# Refining a minibinder against a DUF669 protein

The target is a DUF669 domain-containing protein from Rubinisphaera brasiliensis: MASLSFLDNFDAREVPESNFEPIPAGSYKAMAAKSEMKTSQAGAQYLSMQFKILDGEHKGRLIFNNFNLRHSKPDVAQMAKAEFASLCRACSVFNPRDTAELHNKPIMLKVGLQKRKDTGELQNTVKGYSPLGSASSAQSAPVESSSEPAPWE

The starting design is a minibinder of 70 residues in four helices: DDDDLDLDEEEREAYLELMYKFYNDALADGGDEAALEKMSRAELYRILKRMFPSASDKVINRVIDYVKEQ

Computed backbone of the complex, before any changes:
């Protein structure tokens, strides 16, 4: 149970009702606005990233994603590293020493829908990261096939 | 452990994806990963089926096995 006294200036009437509904699945221009290493109640550390939609009908909406980079189960940690590397590539920051280096860099954020474990209601989830210029579908890791056209690209 | 030998490639990919999303969602609520290991298999099944209604029971049970591994 958490006290809400720290929200003394909170007024639900000033919060648009649509702020709590998920945005449609799709790719959005966005940036990482905030990041924080958090600790679970059991002491596990994870990276929480806040992404802000930069244009379109849903400008200003916040989408969160957690990266279990320090998870004790190795398959989880390995998948988290792969997802984080994808974000780093989208930001063109290949050797970050601090997550702040990823902030305020416009990217394409692939947003999806996922049912919550506690309610079953849909919420936004992050499905992927792309560089902003790759909206032309030059997604890519492809690369070596520049000397031979990839038959299915 | 050789449990992965029971899954074909599509099942293994589904298992890894569901497992990863499950752990990420558990943390999104400020959840405690150790508490997941204390849940019964029946409770874990209900949660995973709620999150992933179209996932097969085979894949869901493999995720539960992974969660319960020490």
């Amino acid at each position: 149970m958490a006290s809400l006294s720290f929200l003394d200036n909170f007024d639900a009437r000033e919060v648009p009702e649509s702020n709590f509904e998920p945005i449609p699945a799709g790719s959005y221009k966005a940036m990482a606005a905030k990041s924080e290493m958090k600790t679970s109640q059991a002491g596990a550390q994870y990276l929480s990233m806040q992404f802000k939609i930069l244009d379109g009908e849903h400008k200003g909406r916040l989408i969160f994603n957690n990266f279990n980079l320090r998870h004790s189960k190795p398959d989880v940690a390995q998948m988290a590293k792969a997802e984080f590397a994808s974000l780093c590539r989208a930001c063109s920051v290949f050797n970050p020493r601090d997550t702040a280096e990823l902030h305020n860099k416009p990217i394409m954020l692939k947003v999806g829908l996922q049912k919550r474990k506690d309610t079953g209601e849909l919420q936004n989830t992050v499905k992927g990261y792309s560089p902003l210029g790759s909206a032309s579908s030059a997604q890519s890791a492809p690369v070596e096939s520049s000397s031979e056209p990839a038959p299915w690209e | 452990d050789d449990d992965d030998l029971d899954l074909d490639e599509e099942e293994r990919e589904a298992y890894l994806e569901l497992m990863y999303k499950f752990y990420n969602d558990a943390l999104a609520d400020g959840g405690d990963e150790a508490a997941l290991e204390k849940m019964s298999r029946a409770e874990l099944y209900r949660i995973l089926k709620r999150m992933f209604p179209s996932a097969s029971d085979k894949v869901i049970n493999r995720v539960i096995d992974y969660v319960k591994e020490q």

On one side of the site, a target loop carrying Asn68, His71 and Lys73 leads into a helix displaying Asp75, Val76, Met79 and Glu83. On the other, target residues Gln114 to Gly120 offer charged side chains and exposed backbone. Binder helix 1 reaches both sides, supported by the other helices.

All structures and binding effects here come from computation rather than measurement. Each design applies swaps to the template, the best design so far, and is compared with it. Target residues are labelled as such; all others belong to the binder.

## 1. Leu16Gly

Leu16, in helix 1, rests against target Met79. Compared with the template, the Leu16Gly variant is predicted to bind worse.

No reliable bound arrangement emerges, and the swap is dropped. Glycine removes the hydrophobic side chain and favors helix poorly; either could account for the loss.

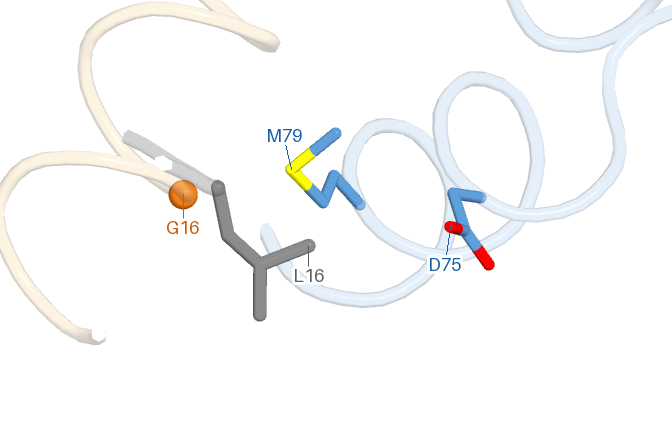
Leu16Gly beside target Asp75 and Met79, with the old side chain in gray, the new in orange and target residues in blue. The close-ups each come from a single predicted structure, whose polar contacts are dashed; a bond that most other predictions lack is treated as absent in the text.

## 2. Leu16Phe + Glu69Phe

Leu16 touches target Met79, while Glu69, in the C-terminal tail, hydrogen-bonds through its backbone to target Lys73. This pair is a predicted step back from the template.

The binder's placement is uncertain, and neither swap is kept. A rigid ring may fit poorly at position 16, but the tail swap could also be responsible.

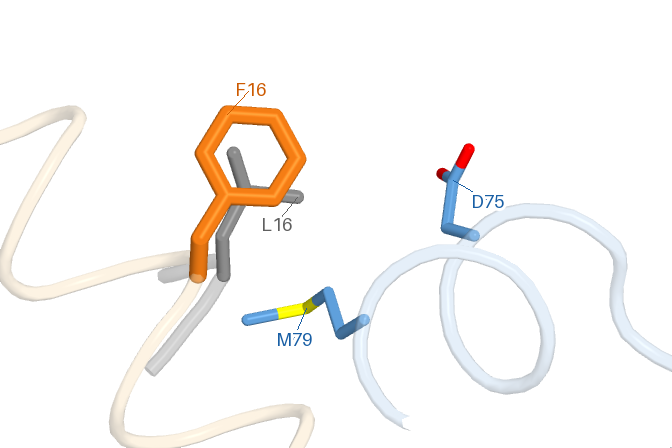
Leu16Phe with target Asp75 and Met79.

## 3. Asp25Gln + Asp32Ser

Asp25, in helix 1, only grazes target Arg116, Lys117 and Gln123; loop residue Asp32 brushes target Ala42. In the prediction, the change seems to help, and this design becomes the template.

Gln25 hydrogen-bonds to the backbone of target Lys115 and Lys117 and lies against target Arg116 and Lys117. Ser32 remains peripheral. Elsewhere, Glu33 gains a hydrogen bond to target Ser72, while Met19 loses its packing. Glutamine's longer reach and ability to donate hydrogen bonds offer a plausible explanation, though neither swap is tested alone.

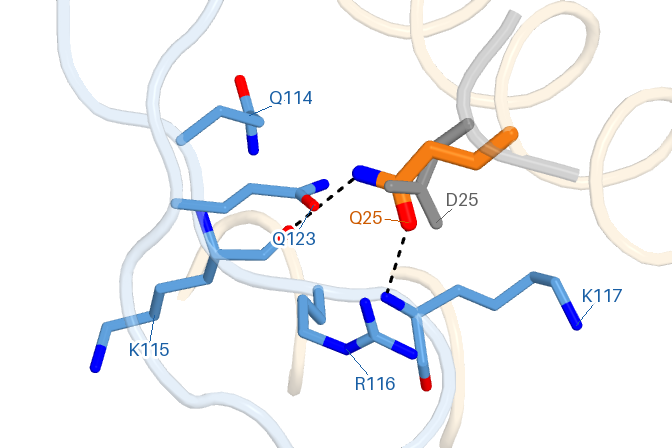
Asp25Gln with target Gln114 through Lys117 and Gln123.

## 4. Glu33Asp

Glu33, in helix 2, leans on target His71 and Lys73 and hydrogen-bonds to target Ser72. With Glu33Asp, the complex is expected to form more readily, so the swap is carried forward.

Asp33 hydrogen-bonds to target His71 as well as target Ser72. The shorter side chain probably holds the same charge at a better distance from this loop, with less flexibility to lose on binding.

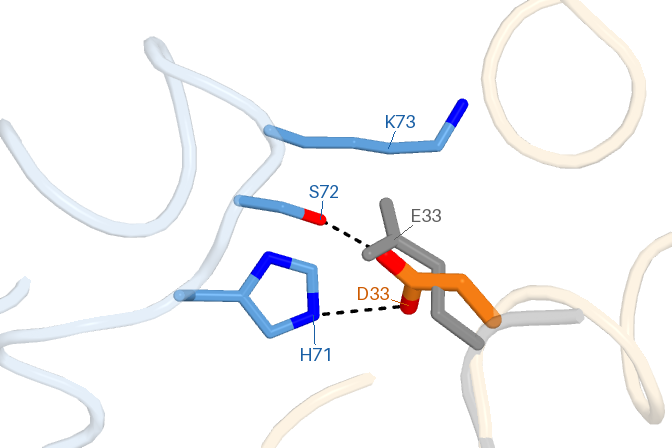
Glu33Asp with target His71, Ser72 and Lys73.

## 5. Glu17Tyr + Ala28Pro

In helix 1, Glu17 forms a salt bridge with target Lys127, and Ala28 scarcely reaches target Asn66. The binder with both swaps is a far weaker predicted hit than the template and is set aside.

Tyr17 finds no lasting partner, and Pro28 only skims target Tyr46. The Phe22 backbone gains a hydrogen bond to target Lys117, but Asp29 loses its salt bridge there. Proline may distort the helix, compounding the loss of the charge pair at position 17.

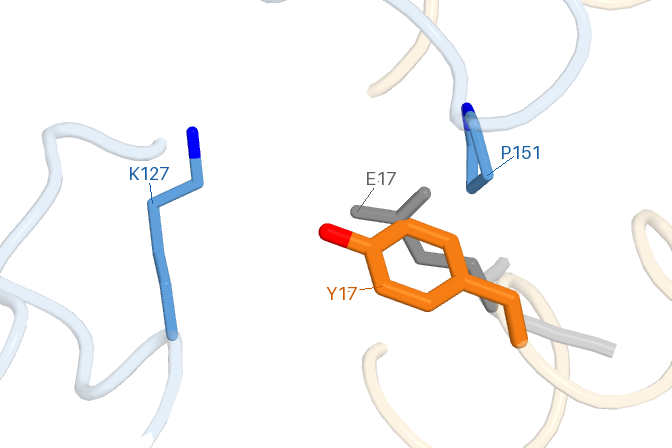
Glu17Tyr with target Lys127 and Pro151.

## 6. Arg50Asn

Arg50, in helix 3, hydrogen-bonds to the backbone of target Lys117 and rests on target Gly120. Set against the template, Arg50Asn has worse computed binding, so arginine stays.

Asn50 makes only glancing contact with target Lys115 and Lys117. Gln25 gains a hydrogen bond to target Gln123, but Glu17 and Lys21 lose their polar links to target Thr125 through Lys127. Asparagine is probably too short to stand in for arginine.

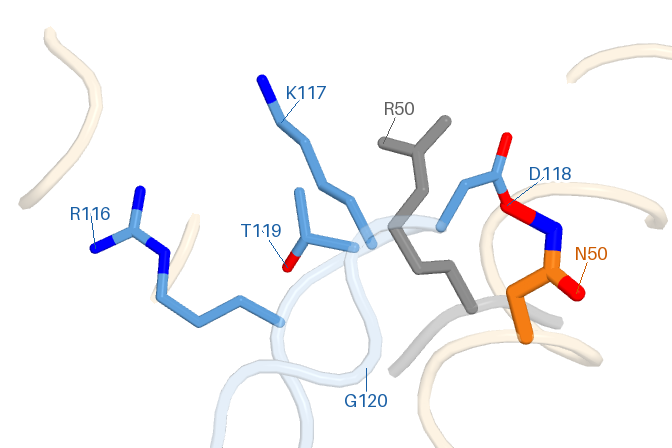
Arg50Asn with target Arg116 through Gly120.

## 7. Lys21Arg

Lys21, in helix 1, hydrogen-bonds to target Thr125 and the backbone of target Val126. Lys21Arg is a large predicted improvement and joins the template.

Arg21 keeps the same partners. Ala14, Glu17 and Leu18 now pack against target Trp152, while Glu17 loses its salt bridge and Leu27 leaves target Tyr46. The broader guanidinium group may favor this rearrangement, but its own contacts do not explain the size of the gain.

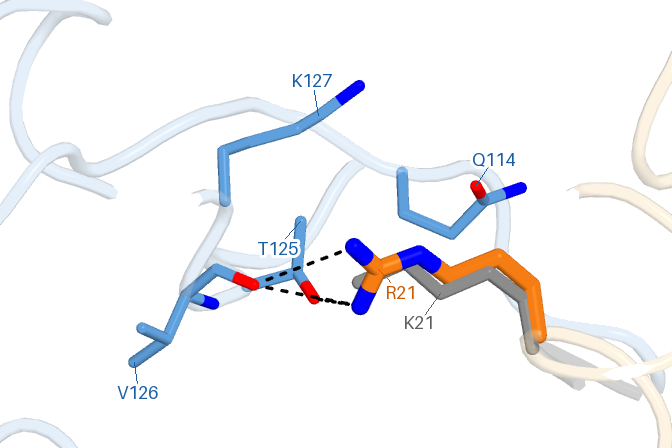
Lys21Arg with target Gln114, Thr125, Val126 and Lys127.

## 8. Asp1Ser + Glu13Arg + Glu17Ile

N-terminal Asp1 has no stable target contact. In helix 1, Glu13 grazes target Trp152 and Glu17 packs against it. Together the swaps appear to help predicted binding, and all three are kept.

Ser1 stays free, Arg13 meets target Pro149, and Ile17 lies against target Glu148 and Pro149. Tyr15 gains a hydrogen bond to target Asp75, although Phe52 and Ser54 lose touch with target Trp152. Less negative charge near target Glu148 and more nonpolar surface near the proline may both contribute, but no single swap can take the credit.

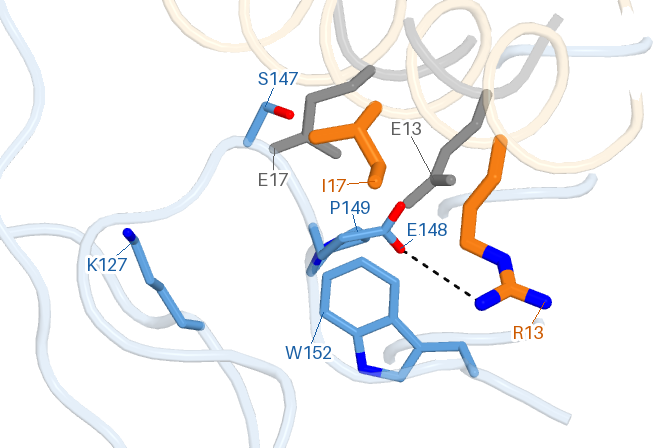
Glu17Ile and Glu13Arg with target Glu148, Pro149 and Trp152.

## 9. Arg13Gly + Asp33Phe + Tyr66Phe

Arg13 touches target Pro149, and Asp33 hydrogen-bonds to target His71 and Ser72. Tyr66, in helix 4, packs and hydrogen-bonds with target Lys73 and Asp75. With these swaps, the complex is expected to form far less readily.

The binder cannot be placed with confidence, and the template stands. Each swap removes polar groups from the interface. Losing the Asp33 carboxylate is a plausible cause, though the effects cannot be separated.

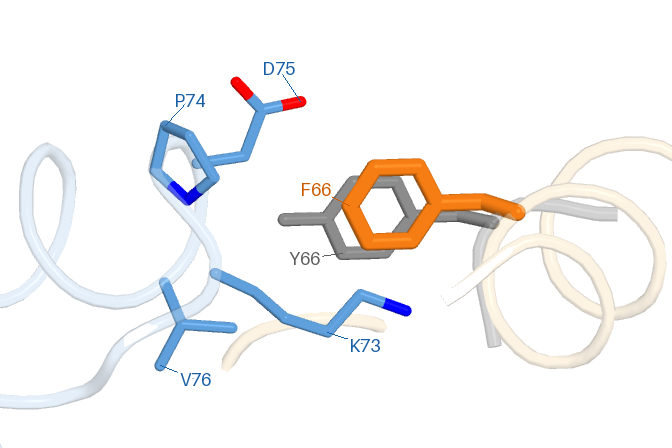
Tyr66Phe, overlaid on the template's pose, with target Lys73 through Val76.

## 10. Asp33Glu + Glu69Ser

Asp33 engages target His71, Ser72 and Lys73, while Glu69 now only brushes that lysine. This binder is a much weaker predicted hit and is discarded.

Glu33 still hydrogen-bonds to target His71 and Ser72, and the Ser69 backbone bonds to target Lys73, but Tyr15 loses its bond to target Asp75. These contacts hardly explain so large a drop, although its direction agrees with the preference for aspartate in design 4.

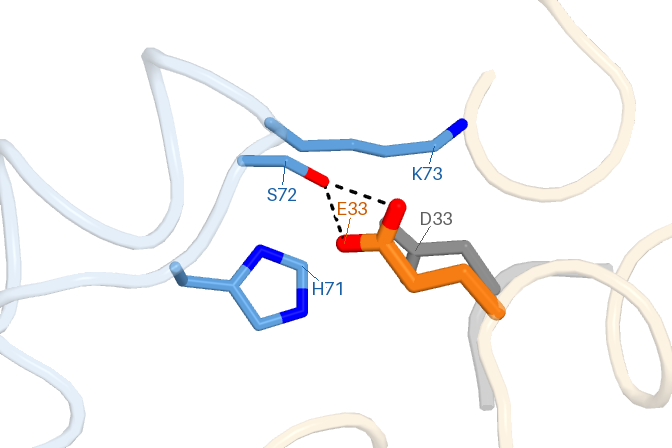
Asp33Glu with target His71, Ser72 and Lys73.

## 11. Arg13Ser + Leu27Gln

Arg13 rests on target Pro149; farther along helix 1, Leu27 contacts target Asn68 and His71. Weighed against the template, the variant has far worse modelled binding and is not kept.

Ser13 has no steady partner, and Gln27 hydrogen-bonds to target Asn68. The binder shifts, separating Met19 from target Asp75 and Val76, and Val67 from target Lys73. The new hydrogen bond apparently cannot repay the lost packing.

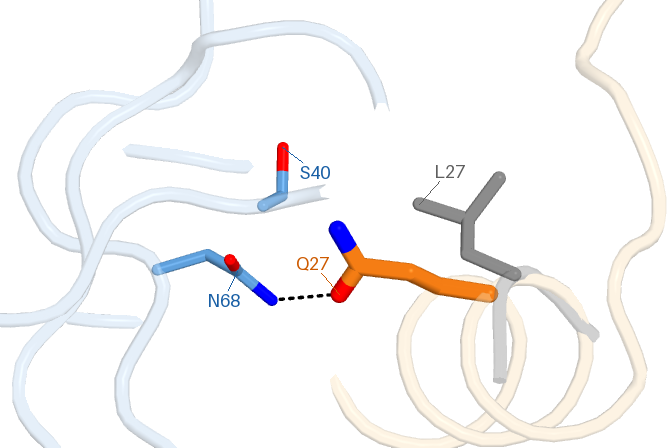
Leu27Gln with target Ser40 and Asn68, the template overlaid on the new pose.

## 12. Leu16Val + Arg50Leu

Leu16 sits against target Met79, and Arg50 hydrogen-bonds to the backbone of target Lys117 and Asp118. The pair marks a large predicted regression, leaving the template unchanged.

No trustworthy pose results. Leucine's side chain cannot donate arginine's hydrogen bonds, and valine is shorter and less helix-friendly than leucine. Both may matter, in line with designs 1 and 6.

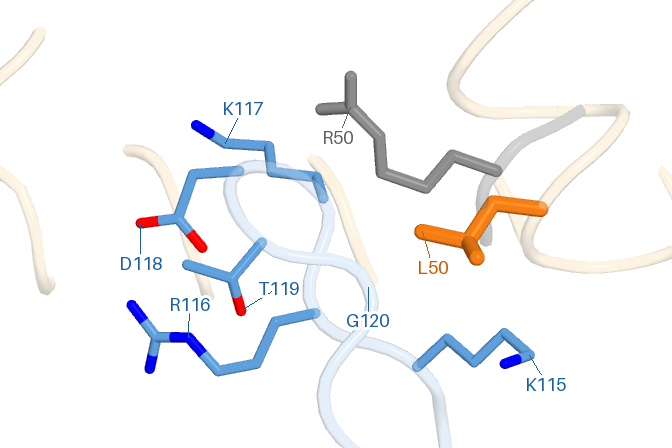
Arg50Leu, overlaid on the template's pose, with target Lys115 through Gly120.

## 13. Met51Asn

Met51, in helix 3, lies along target Lys117 and hydrogen-bonds through its backbone to target Gln114. Met51Asn seems to hurt predicted binding badly, so methionine remains.

Asn51 hardly reaches target Lys117, and Gln25 loses its bonds to the target backbone. Methionine's long nonpolar chain probably covers the lysine's hydrocarbon stem, steadying the segment that Gln25 recognizes.

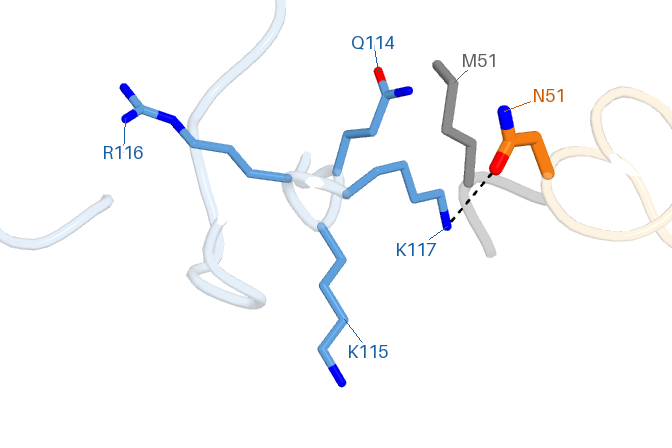
Met51Asn with target Gln114 through Lys117.

## 14. Tyr23Phe

Tyr23, in helix 1, packs against target Lys73 and Val76 and hydrogen-bonds to that lysine. With Tyr23Phe, the complex is expected to form about as readily, and the template keeps tyrosine.

Phe23 preserves the packing without the hydrogen bond. Ala26 gains contact with target Lys117, while Val67 loses its bond to target Lys73. The ring seems to matter more than the hydroxyl.

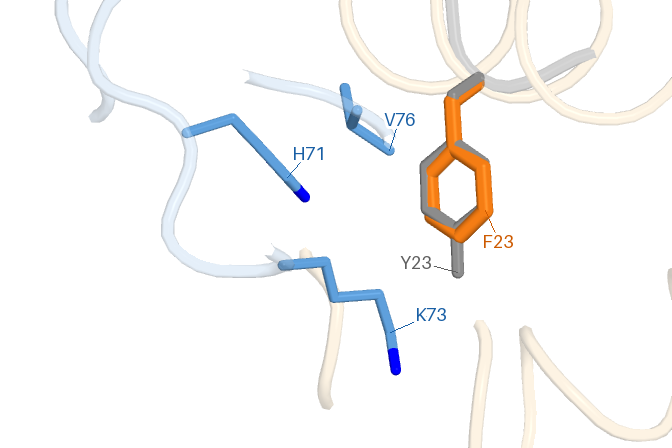
Tyr23Phe with target His71, Lys73 and Val76.

## 15. Tyr15Val + Tyr20Arg + Phe52Gln

In helix 1, Tyr15 hydrogen-bonds to target Asp75, and Tyr20 covers target Met79, Ala80 and Glu83, hydrogen-bonding to the last. Loop residue Phe52 leans on target Gln114. The resulting binder is a far weaker predicted hit and is dropped.

Arg20 forms a salt bridge with target Glu83 and touches target Met79 and Trp152, but Val15 and Gln52 make no lasting contact. Met51 also loses its bond to target Gln114. The new charge pair probably cannot offset the combined loss of aromatic side chains.

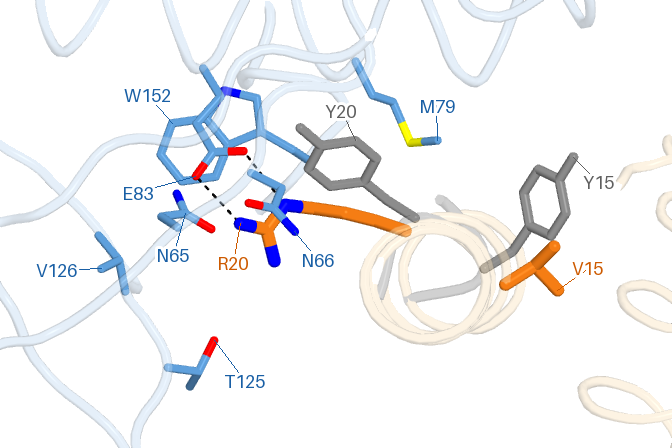
Tyr20Arg and Tyr15Val with target residues including Met79, Glu83 and Trp152.

## 16. Val67Glu

Val67, in helix 4, hydrogen-bonds through its backbone to target Lys73. Compared with the template, Val67Glu is predicted to bind far worse, and valine stays.

No dependable complex emerges. Glutamate could make the same backbone bond, so the cause may be indirect, such as a charge disturbing the packing of helix 4.

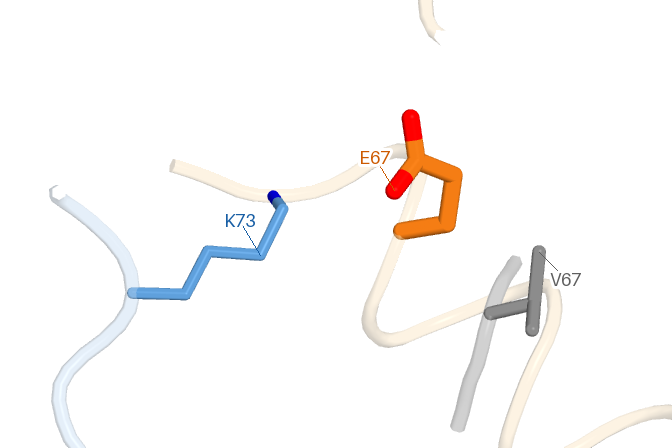
Val67Glu with target Lys73.

## What this target wants

The best design overall is design 8, with a confidently modelled interface and far better predicted binding than the start: SDDDLDLDEEERRAYLILMYRFYNQALADGGSDAALEKMSRAELYRILKRMFPSASDKVINRVIDYVKEQ

It carries Asp1Ser + Glu13Arg + Glu17Ile + Lys21Arg + Asp25Gln + Asp32Ser + Glu33Asp.

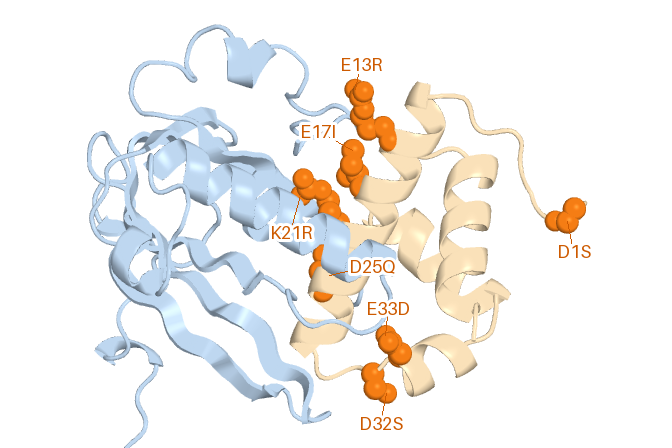
The final complex, with the target pale blue, the binder pale orange and side chains that differ from the start as orange spheres.

The predictions favor a hydrophobic face on helix 1: Leu16 and Tyr20 against target Met79, an aromatic ring at position 23 against target Lys73 and Val76, and Leu27 beside target Asn68. Arg13 and Ile17 extend the interface to target Pro149. Support for positions 13, 17, 20 and 27 comes only from combined swaps.

Single swaps favor arginine over lysine at position 21, which rests on target Lys127 in the final model, and aspartate over glutamate at position 33, facing target His71 and Ser72. Around target Lys117, the favored arrangement uses long hydrogen-bond donors, Gln25 and Arg50, to reach the backbone, with nonpolar Met51 alongside.

The predictions disfavor glycine at position 16, short polar side chains at 50 and 51, glutamate at 67, and probably proline within helix 1. They also caution against trading established packing for a new hydrogen bond or salt bridge.